# Designing an antibody Fv against the molybdopterin synthase catalytic subunit

The target is the molybdopterin synthase catalytic subunit from Acetobacteraceae.

Target sequence: MSRFLIADRAVDIGALRETLLKPEAGGFCTFEGWVRQTNDGRLVSAIEYEAFASLAISEGRSILDEVRERFDITATCAMHRTGYLPVGDLAVWIGVAAPHRDAAFKACRYVIDEIKRRVPIWKREHYVDGQIEWVACHHVG

Starting Fv, with VH and VL each numbered sequentially: VH: EVQLQQSGPELVKPGASVKVSCKASGYPLTGGAMYWVKQNHGESLEWIAYIFLGDGKSFYNQKFQGKATVTLDKSSSTAFMHLNSLTSEDSAVYYCAREYGFSTFWGQGTLVTVSA VL: QAVVTQESALTTSPGETVTLTCRSSTGAIADLYGVNWVQEKPDHLFSGLIGVENVRFPGVPARFSGSLTGDKAVLTITGAQTEDEAIYFCALIYNKQLVFGGGTKLTVL

Computed backbone of the complex, before any changes:
Amino acid sequence: MSRFLIADRAVDIGALRETLLKPEAGGFCTFEGWVRQTNDGRLVSAIEYEAFASLAISEGRSILDEVRERFDITATCAMHRTGYLPVGDLAVWIGVAAPHRDAAFKACRYVIDEIKRRVPIWKREHYVDGQIEWVACHHVG
Amino acid sequence: EVQLQQSGPELVKPGASVKVSCKASGYPLTGGAMYWVKQNHGESLEWIAYIFLGDGKSFYNQKFQGKATVTLDKSSSTAFMHLNSLTSEDSAVYYCAREYGFSTFWGQGTLVTVSA
Amino acid sequence: QAVVTQESALTTSPGETVTLTCRSSTGAIADLYGVNWVQEKPDHLFSGLIGVENVRFPGVPARFSGSLTGDKAVLTITGAQTEDEAIYFCALIYNKQLVFGGGTKLTVL
Repeated sequence: MSRFLIADRAVDIGALRETLLKPEAGGFCTFEGWVRQTNDGRLVSAIEYEAFASLAISEGRSILDEVRERFDITATCAMHRTGYLPVGDLAVWIGVAAPHRDAAFKACRYVIDEIKRRVPIWKREHYVDGQIEWVACHHVG
Repeated sequence: EVQLQQSGPELVKPGASVKVSCKASGYPLTGGAMYWVKQNHGESLEWIAYIFLGDGKSFYNQKFQGKATVTLDKSSSTAFMHLNSLTSEDSAVYYCAREYGFSTFWGQGTLVTVSA
Repeated sequence: QAVVTQESALTTSPGETVTLTCRSSTGAIADLYGVNWVQEKPDHLFSGLIGVENVRFPGVPARFSGSLTGDKAVLTITGAQTEDEAIYFCALIYNKQLVFGGGTKLTVL
């Protein structure tokens, strides 16, 4: 199973993880991106994510198909949040199941790097001092 | 609430150009994407291009490559589509649309008529 | 090059449940989560109904819902009303191309 999902609310990560755990897999690698309390030395209260969601789903699916073709993995899934996320919230989750650990690590790294490069998601930093600044986090091209 | 107001109808001669505007209100043109659609006589819809509002990068339907150019003026919250070298086959209603969040908002359409 | 297929026309009656389908020639069910549903009422009035991930647009009546079944995206109108008579388009993105279906003309008699 390979799915890239865009979510406007918190997702049950345990349920996503369970869809990837099959008997043919001996390793599982995950990446979690969280909202940090600082950006460029300033205190952040939240990040607001916006997506071109229809393109994001298509590009994300293509990334997951590529990773299955390039690495010996059994299943993969990724999720990116949209909306207002306070510090500490989970912004992105990636799971990769594989027979062996090397493929799981390499595939997981490929997925996050390609998401940041290709998936059309933008963020706005909300600072503790009340300023809101547009920050391009992900672009297509 | 997002509202998209398009420029009025255009009557032009073959070989001329037209520029259709799409002014956004309710939200600034700062993130997400806007796209342009042609509605043909048979009520079918064809995508022309989309433009990312954050960085101005655009992608085109190959059929409209060289025919259409899409641009964005953030200061006026207005997107534009320029159609060149018009023929009678370009006569249609043209829409701008914006995907914001998980929803899509549409302009009222701009009738372009190419007549000798 | 993807082709998106919809029923050309459907007829229903007030109070009935009707389903409209949207199928991609690529057969990739994962892409169907990116399907948008748009309603065209008379005089070229376009309104979004159901967005990606089957999220209903705010203000759209609860009788409209989106789902996936097999290799199809489905728009369900539970308890159709006469004002639901319209043309319904689905659209998705494949290989960076936005593709529309041909539209389904729904008649409510």

Every structure and every change in binding described here is a prediction, not a measurement.

## Around target F52 and the adjoining helix

What happens with VL V52→T, in CDR-L2, where the valine rests against A53, S54 and I57 of a target helix? The calculation strongly disfavors it, and the starting design remains the running best.

Threonine still meets target S54 and I57 but loses A53. Elsewhere, VH Y50 leaves target L55, VL Y33 leaves target R3, and VL E53 loses its hydrogen bond to the backbone of target I6. Threonine is shaped like valine, so the likely cost is a hydroxyl where the helix suits a methyl group.

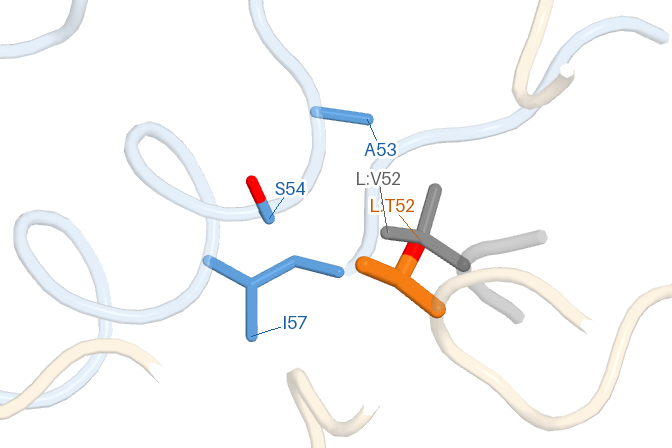
VL V52→T, with the old side chain in gray, the new one in orange, and target A53, S54 and I57 in blue. Here and below, any dashes link polar atoms that lie close in one sampled model; the discussion ignores those that don't recur across predictions.

How does VH F52→R fare, given that this CDR-H2 ring lies against target F52, L55 and W122? It is heavily disfavored by the calculation. The variant cannot be placed on the target with confidence, so its contacts are unknown. A reasonable inference is that this hydrophobic patch offers too little compensation for burying a charge.

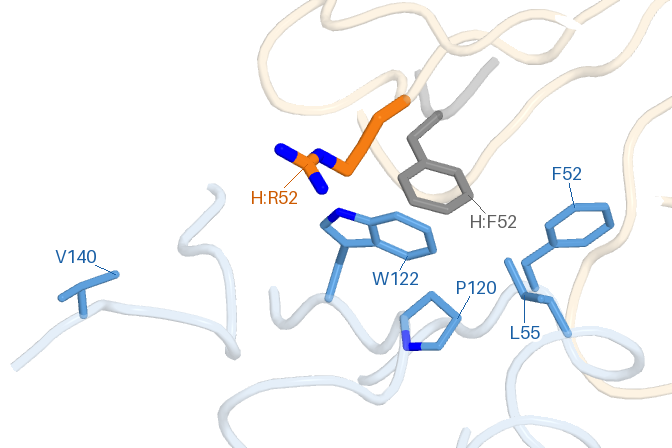
VH F52→R with target F52, L55, P120, W122 and V140.

What about VL K96→L, at a CDR-L3 lysine that only grazes target L55 and E59? The calculation disfavors it by a wide margin.

Leucine settles against target E59, while the salt bridge from VL D31 to target R61 disappears, as do the contacts of VH Y50 with target L55 and VL E53 with target I6. A positive charge probably suits the neighborhood of a glutamate better than a hydrocarbon does, even with little direct contact.

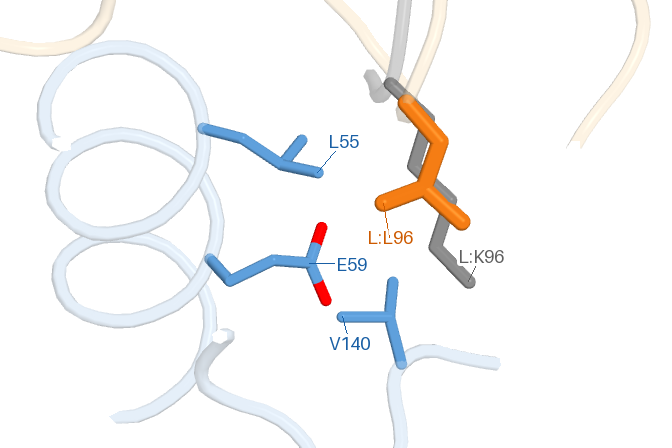
VL K96→L with target L55, E59 and V140.

In the same loop, VL I93 sits against target F52, S54, L55 and S58, and its backbone hydrogen-bonds to S58. What follows from VL I93→L? This variant is strongly disfavored.

Leucine keeps the helix packing but loses target F52 and the hydrogen bond. The surroundings shift too: VH gains contacts with target F52, A53 and P120, while VL loses those with target R3 and A53 and its salt bridge to R61. Isoleucine's branch close to the backbone may be what seats this loop against the helix.

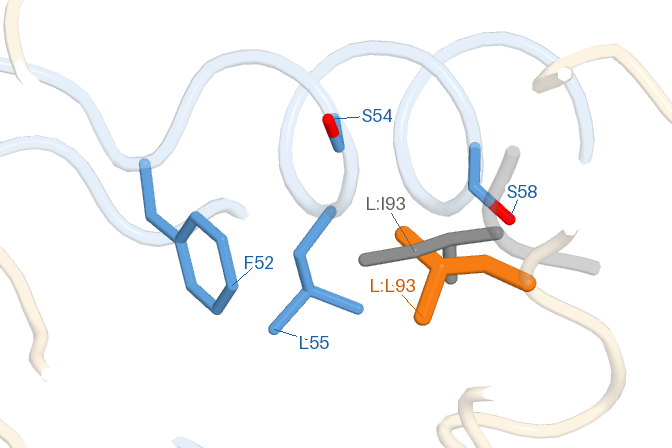
VL I93→L with target F52, S54, L55 and S58.

What does VH Y50→F do, removing the hydroxyl from a CDR-H2 ring that touches target F52 and L55? The calculation has no real preference, so tyrosine stays.

Phenylalanine holds on to target F52 but not L55, and the hydrogen bond from VL E53 to target I6 goes. The hydroxyl seems to matter little. Both losses also appear in the VL V52→T and K96→L variants, so by themselves they are unlikely to explain those results.

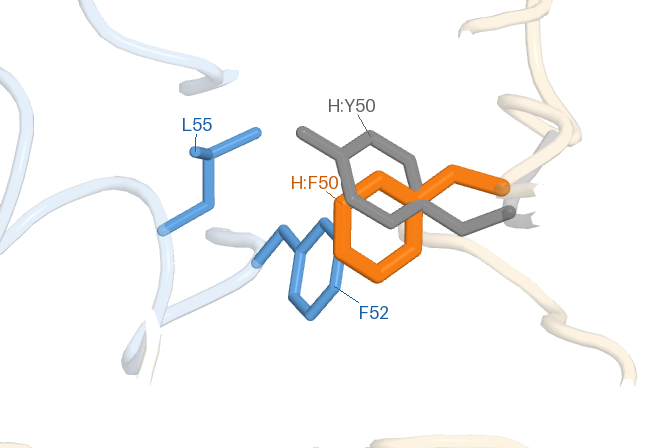
VH Y50→F with target F52 and L55.

## The flanks near target W122 and R61

What if VH G32→R, VH D55→N, VL A30→H and VL D31→G come together? In the running best, VH G32 brushes target E50 and W122, and VH D55 has no steady partner. Both VL residues lie against target R61, the aspartate forming a salt bridge.

The combination is sharply disfavored by the calculation, and no reliable bound structure emerges. Glycine cannot supply the salt bridge, and arginine may crowd a space that held no side chain, but no single edit can be blamed.

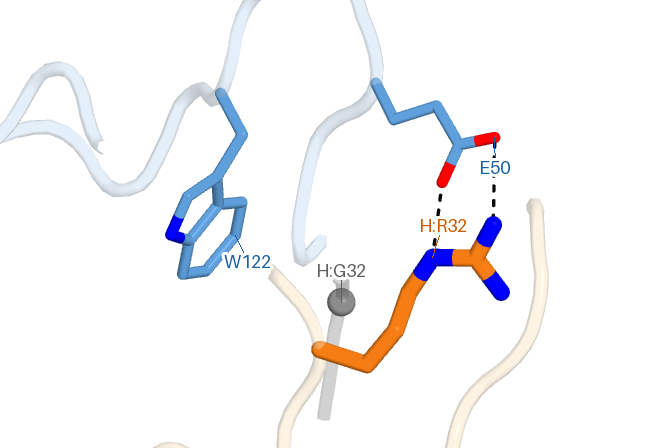
VH G32→R with target E50 and W122.

What comes of VH G54→P, at a CDR-H2 glycine with no lasting target contact? This edit is favored by the calculation, and the variant becomes the running best.

Proline now lies against target W122, although VL E53 loses its hydrogen bond to target I6. Proline rings pair well with aromatic side chains and also restrict the backbone, so the gain may come from new packing, a stiffer loop, or both.

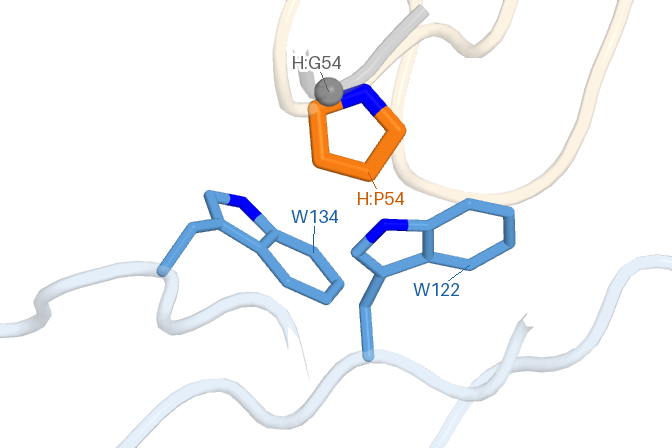
VH G54→P with target W122 and W134.

And VL Y94→F, where the CDR-L3 tyrosine only skims target S58? It comes out about level with the running best and is not kept. Phenylalanine makes glancing contact with target S58 and R61, which suggests that the hydroxyl has little work to do here.

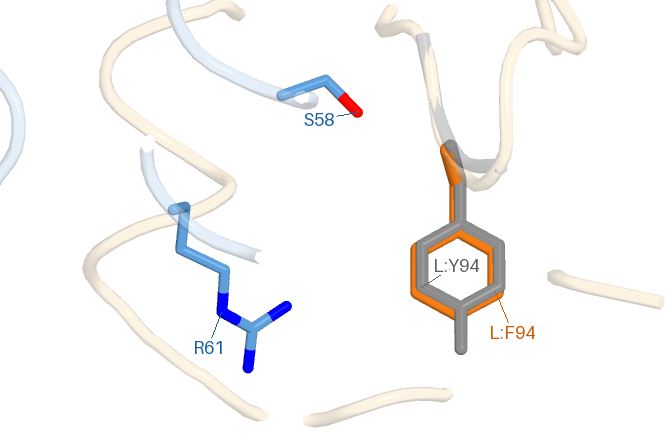
VL Y94→F with target S58 and R61.

## The target's strands and the binder's supporting positions

How do VH G32→S, VH F52→M, VH F102→L and VL E53→M fare as a set? Beforehand, VH G32 lightly touches target E50, A51, F52 and W122, and VH F52 covers target F52, L55 and W122. VH F102, in CDR-H3, meets target I6, D8 and A53. VL E53 forms a salt bridge with target R3 and leans on I57.

The calculation favors the set, and all four edits join the proline in the running best. VH S32 hydrogen-bonds to the backbone of target A51, VH M52 retains target F52 and W122, and VH L102 keeps only target D8. VL M53 gives up the salt bridge and lies along target L5, I6 and I57.

Burying that hydrophobic surface may be worth more than an ion pair, and serine may be small enough to add a hydrogen bond without crowding. Methionine also keeps VH position 52 nonpolar, as arginine does not. Because the edits arrive together, their separate effects are unknown.

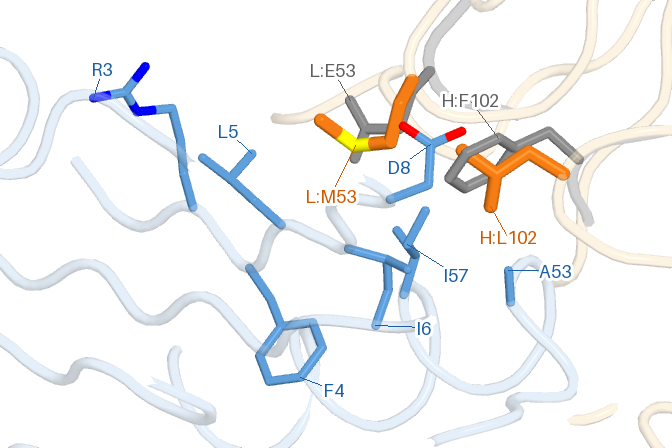
VL E53→M and VH F102→L with target R3, L5, I6, D8, A53 and I57.

What is the effect of VH S58→T, at a CDR-H2 serine that does not steadily engage the target? The calculation is essentially indifferent, and serine stays. Threonine finds no steady partner either, so its extra methyl group probably sits outside the interface.

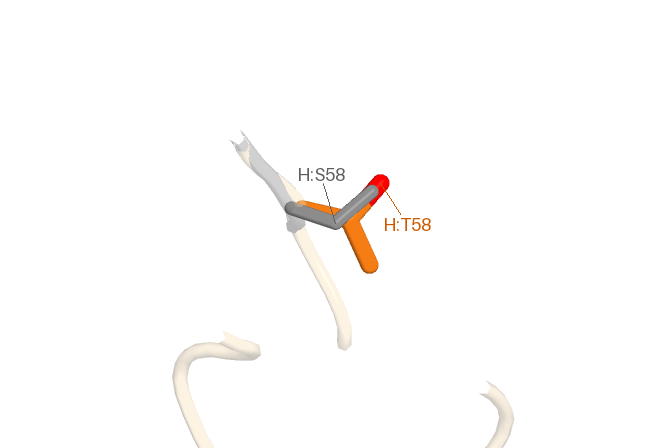
VH S58→T, with no target residue close enough to be drawn.

Where does VH M34→I lead, given that this CDR-H1 methionine has no regular contact with the target? It is neither favored nor disfavored, and the running best stands. Isoleucine also stays clear of the target, and one hydrophobic side chain presumably supports the loop about as well as the other.

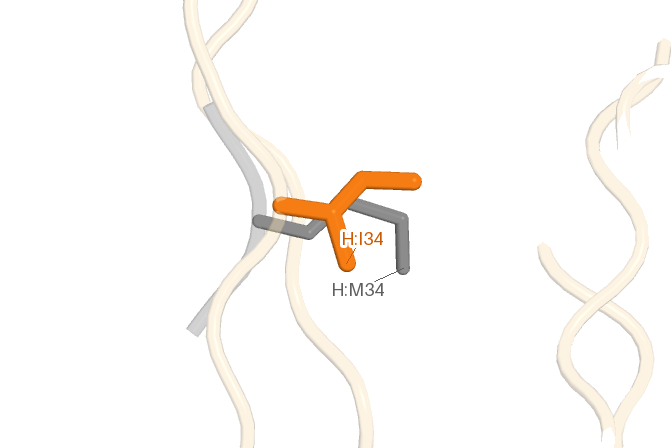
VH M34→I, with no target residue in drawing range.

## The loops surrounding the target helix

What results from combining VH G31→N, VH E99→D, VL D31→G and VL G34→R? The backbone of VH G31 hydrogen-bonds to target E50. VH E99, in CDR-H3, rests on target F52 and hydrogen-bonds to S54 and the backbone of A53. VL D31 and G34 just reach target R61 and I57, respectively.

This variant is strongly disfavored by the calculation, which leaves its position on the target uncertain. Aspartate is one carbon shorter than glutamate and may fall short of the start of the helix, while replacing either glycine could strain or crowd a loop. The variant cannot separate these possibilities.

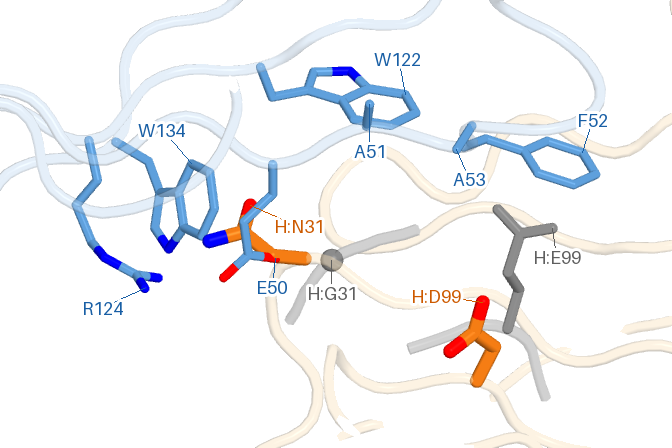
VH E99→D and VH G31→N, laid onto the earlier design's pose, with target E50, A51, F52, A53 and W122.

What about VH G101→D, at a CDR-H3 glycine in faint contact with target A53? The calculation sees little difference, so glycine remains. The aspartate lands near the like charge of target D8. Repulsion might be expected, and the contacts do not explain why no net penalty appears.

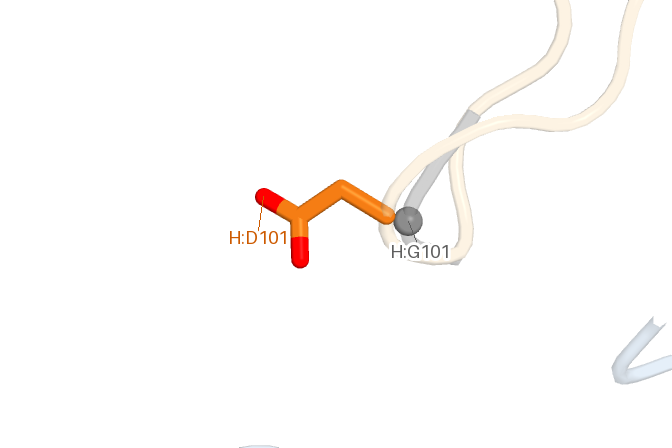
VH G101→D, with no target residue near enough to be shown.

How does VL I93→W compare, with isoleucine still touching target F52, S54, L55 and S58 and making its backbone hydrogen bond to S58? The calculation disfavors it, and isoleucine is retained.

Tryptophan reaches the same residues and hydrogen-bonds to target S54, but the bond to S58 is gone. VL Y33 gains a hydrogen bond to target R3, while VH L102 leaves target D8, VL M53 leaves target I6, and VL K96 loses a salt bridge with target E59. The large ring probably shifts how the Fv sits. Leucine also forfeits the bond to target S58, which suggests that this site depends on shape as well as hydrophobicity.

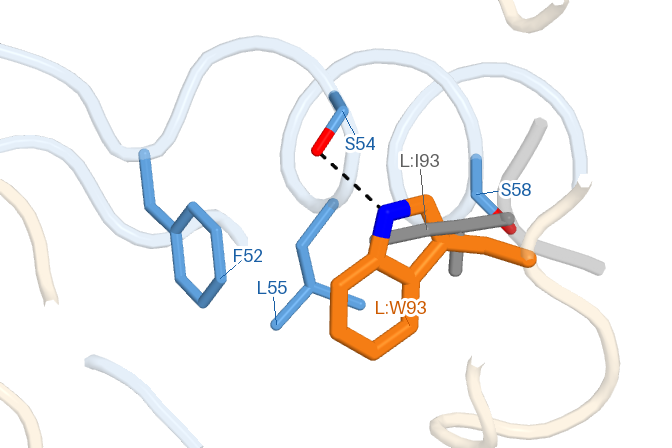
VL I93→W with target F52, S54, L55 and S58.

What happens with VL F57→V, at a CDR-L2 phenylalanine that has no steady target contact? The edit is favored by the calculation and enters the running best. Valine has no steady contact either, so the contacts do not explain the gain. An indirect effect on the loop carrying VL V52 and M53 is possible.

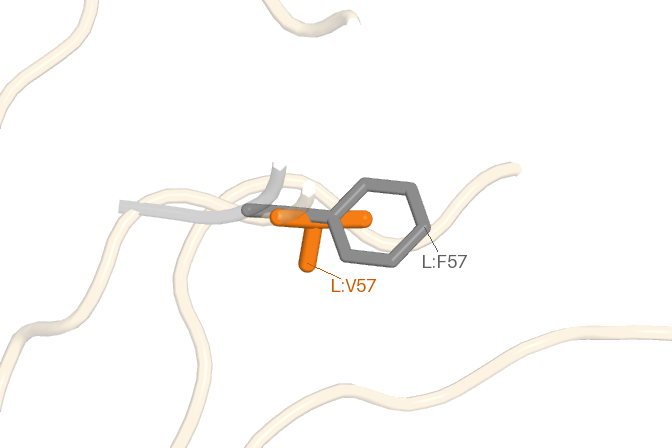
VL F57→V, with no target residue close enough to be drawn.

## The interface as a whole

That variant is the best overall, and the calculation strongly favors it over the starting design. It carries VH G32→S, F52→M, G54→P and F102→L, together with VL E53→M and F57→V.

Final design: VH: EVQLQQSGPELVKPGASVKVSCKASGYPLTGSAMYWVKQNHGESLEWIAYIMLPDGKSFYNQKFQGKATVTLDKSSSTAFMHLNSLTSEDSAVYYCAREYGLSTFWGQGTLVTVSA VL: QAVVTQESALTTSPGETVTLTCRSSTGAIADLYGVNWVQEKPDHLFSGLIGVMNVRVPGVPARFSGSLTGDKAVLTITGAQTEDEAIYFCALIYNKQLVFGGGTKLTVL

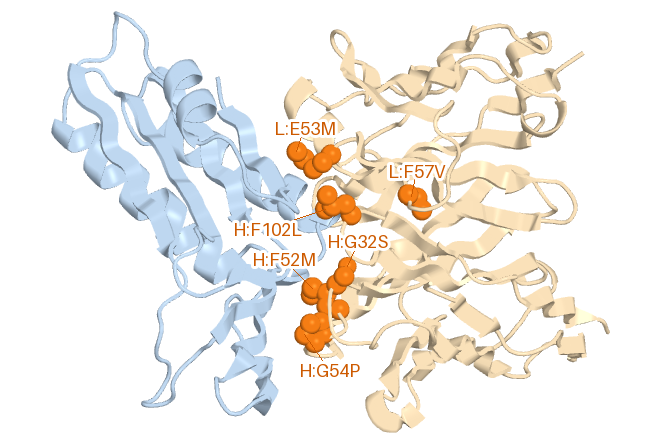
The whole final complex, with the target in pale blue, the binder in pale orange, and the side chains that differ from the start as orange spheres.

What, then, does this target want from a binder? The predictions favor nonpolar cover over target F52, L55 and W122, shared among VH A33, Y50, M52 and P54 and VL I93. Tyrosine and phenylalanine serve about equally at VH 50, and proline is preferred to glycine at VH 54. Along the helix, they favor a precise fit of branched hydrophobic side chains, valine at VL 52 and isoleucine at VL 93, with lysine at VL 96 near target E59.

The best model also has polar anchors. VH E99 hydrogen-bonds to target A53 and S54, the backbone of VH G31 to target E50, and VH S32 to the backbone of target A51. VL M53 extends the hydrophobic cover to target L5, I6 and I57, though it is supported only as part of a set with VH S32, M52 and L102. Valine is preferred at VL 57 for reasons that remain unclear.

The predictions argue against arginine at VH 52, threonine at VL 52, leucine at VL 96, and leucine or tryptophan at VL 93. They also disfavor the combinations that put larger side chains on CDR-H1 glycines while removing VL D31. Conservative swaps at the margins make little predicted difference, but against this helix even a swap between isomers can be costly.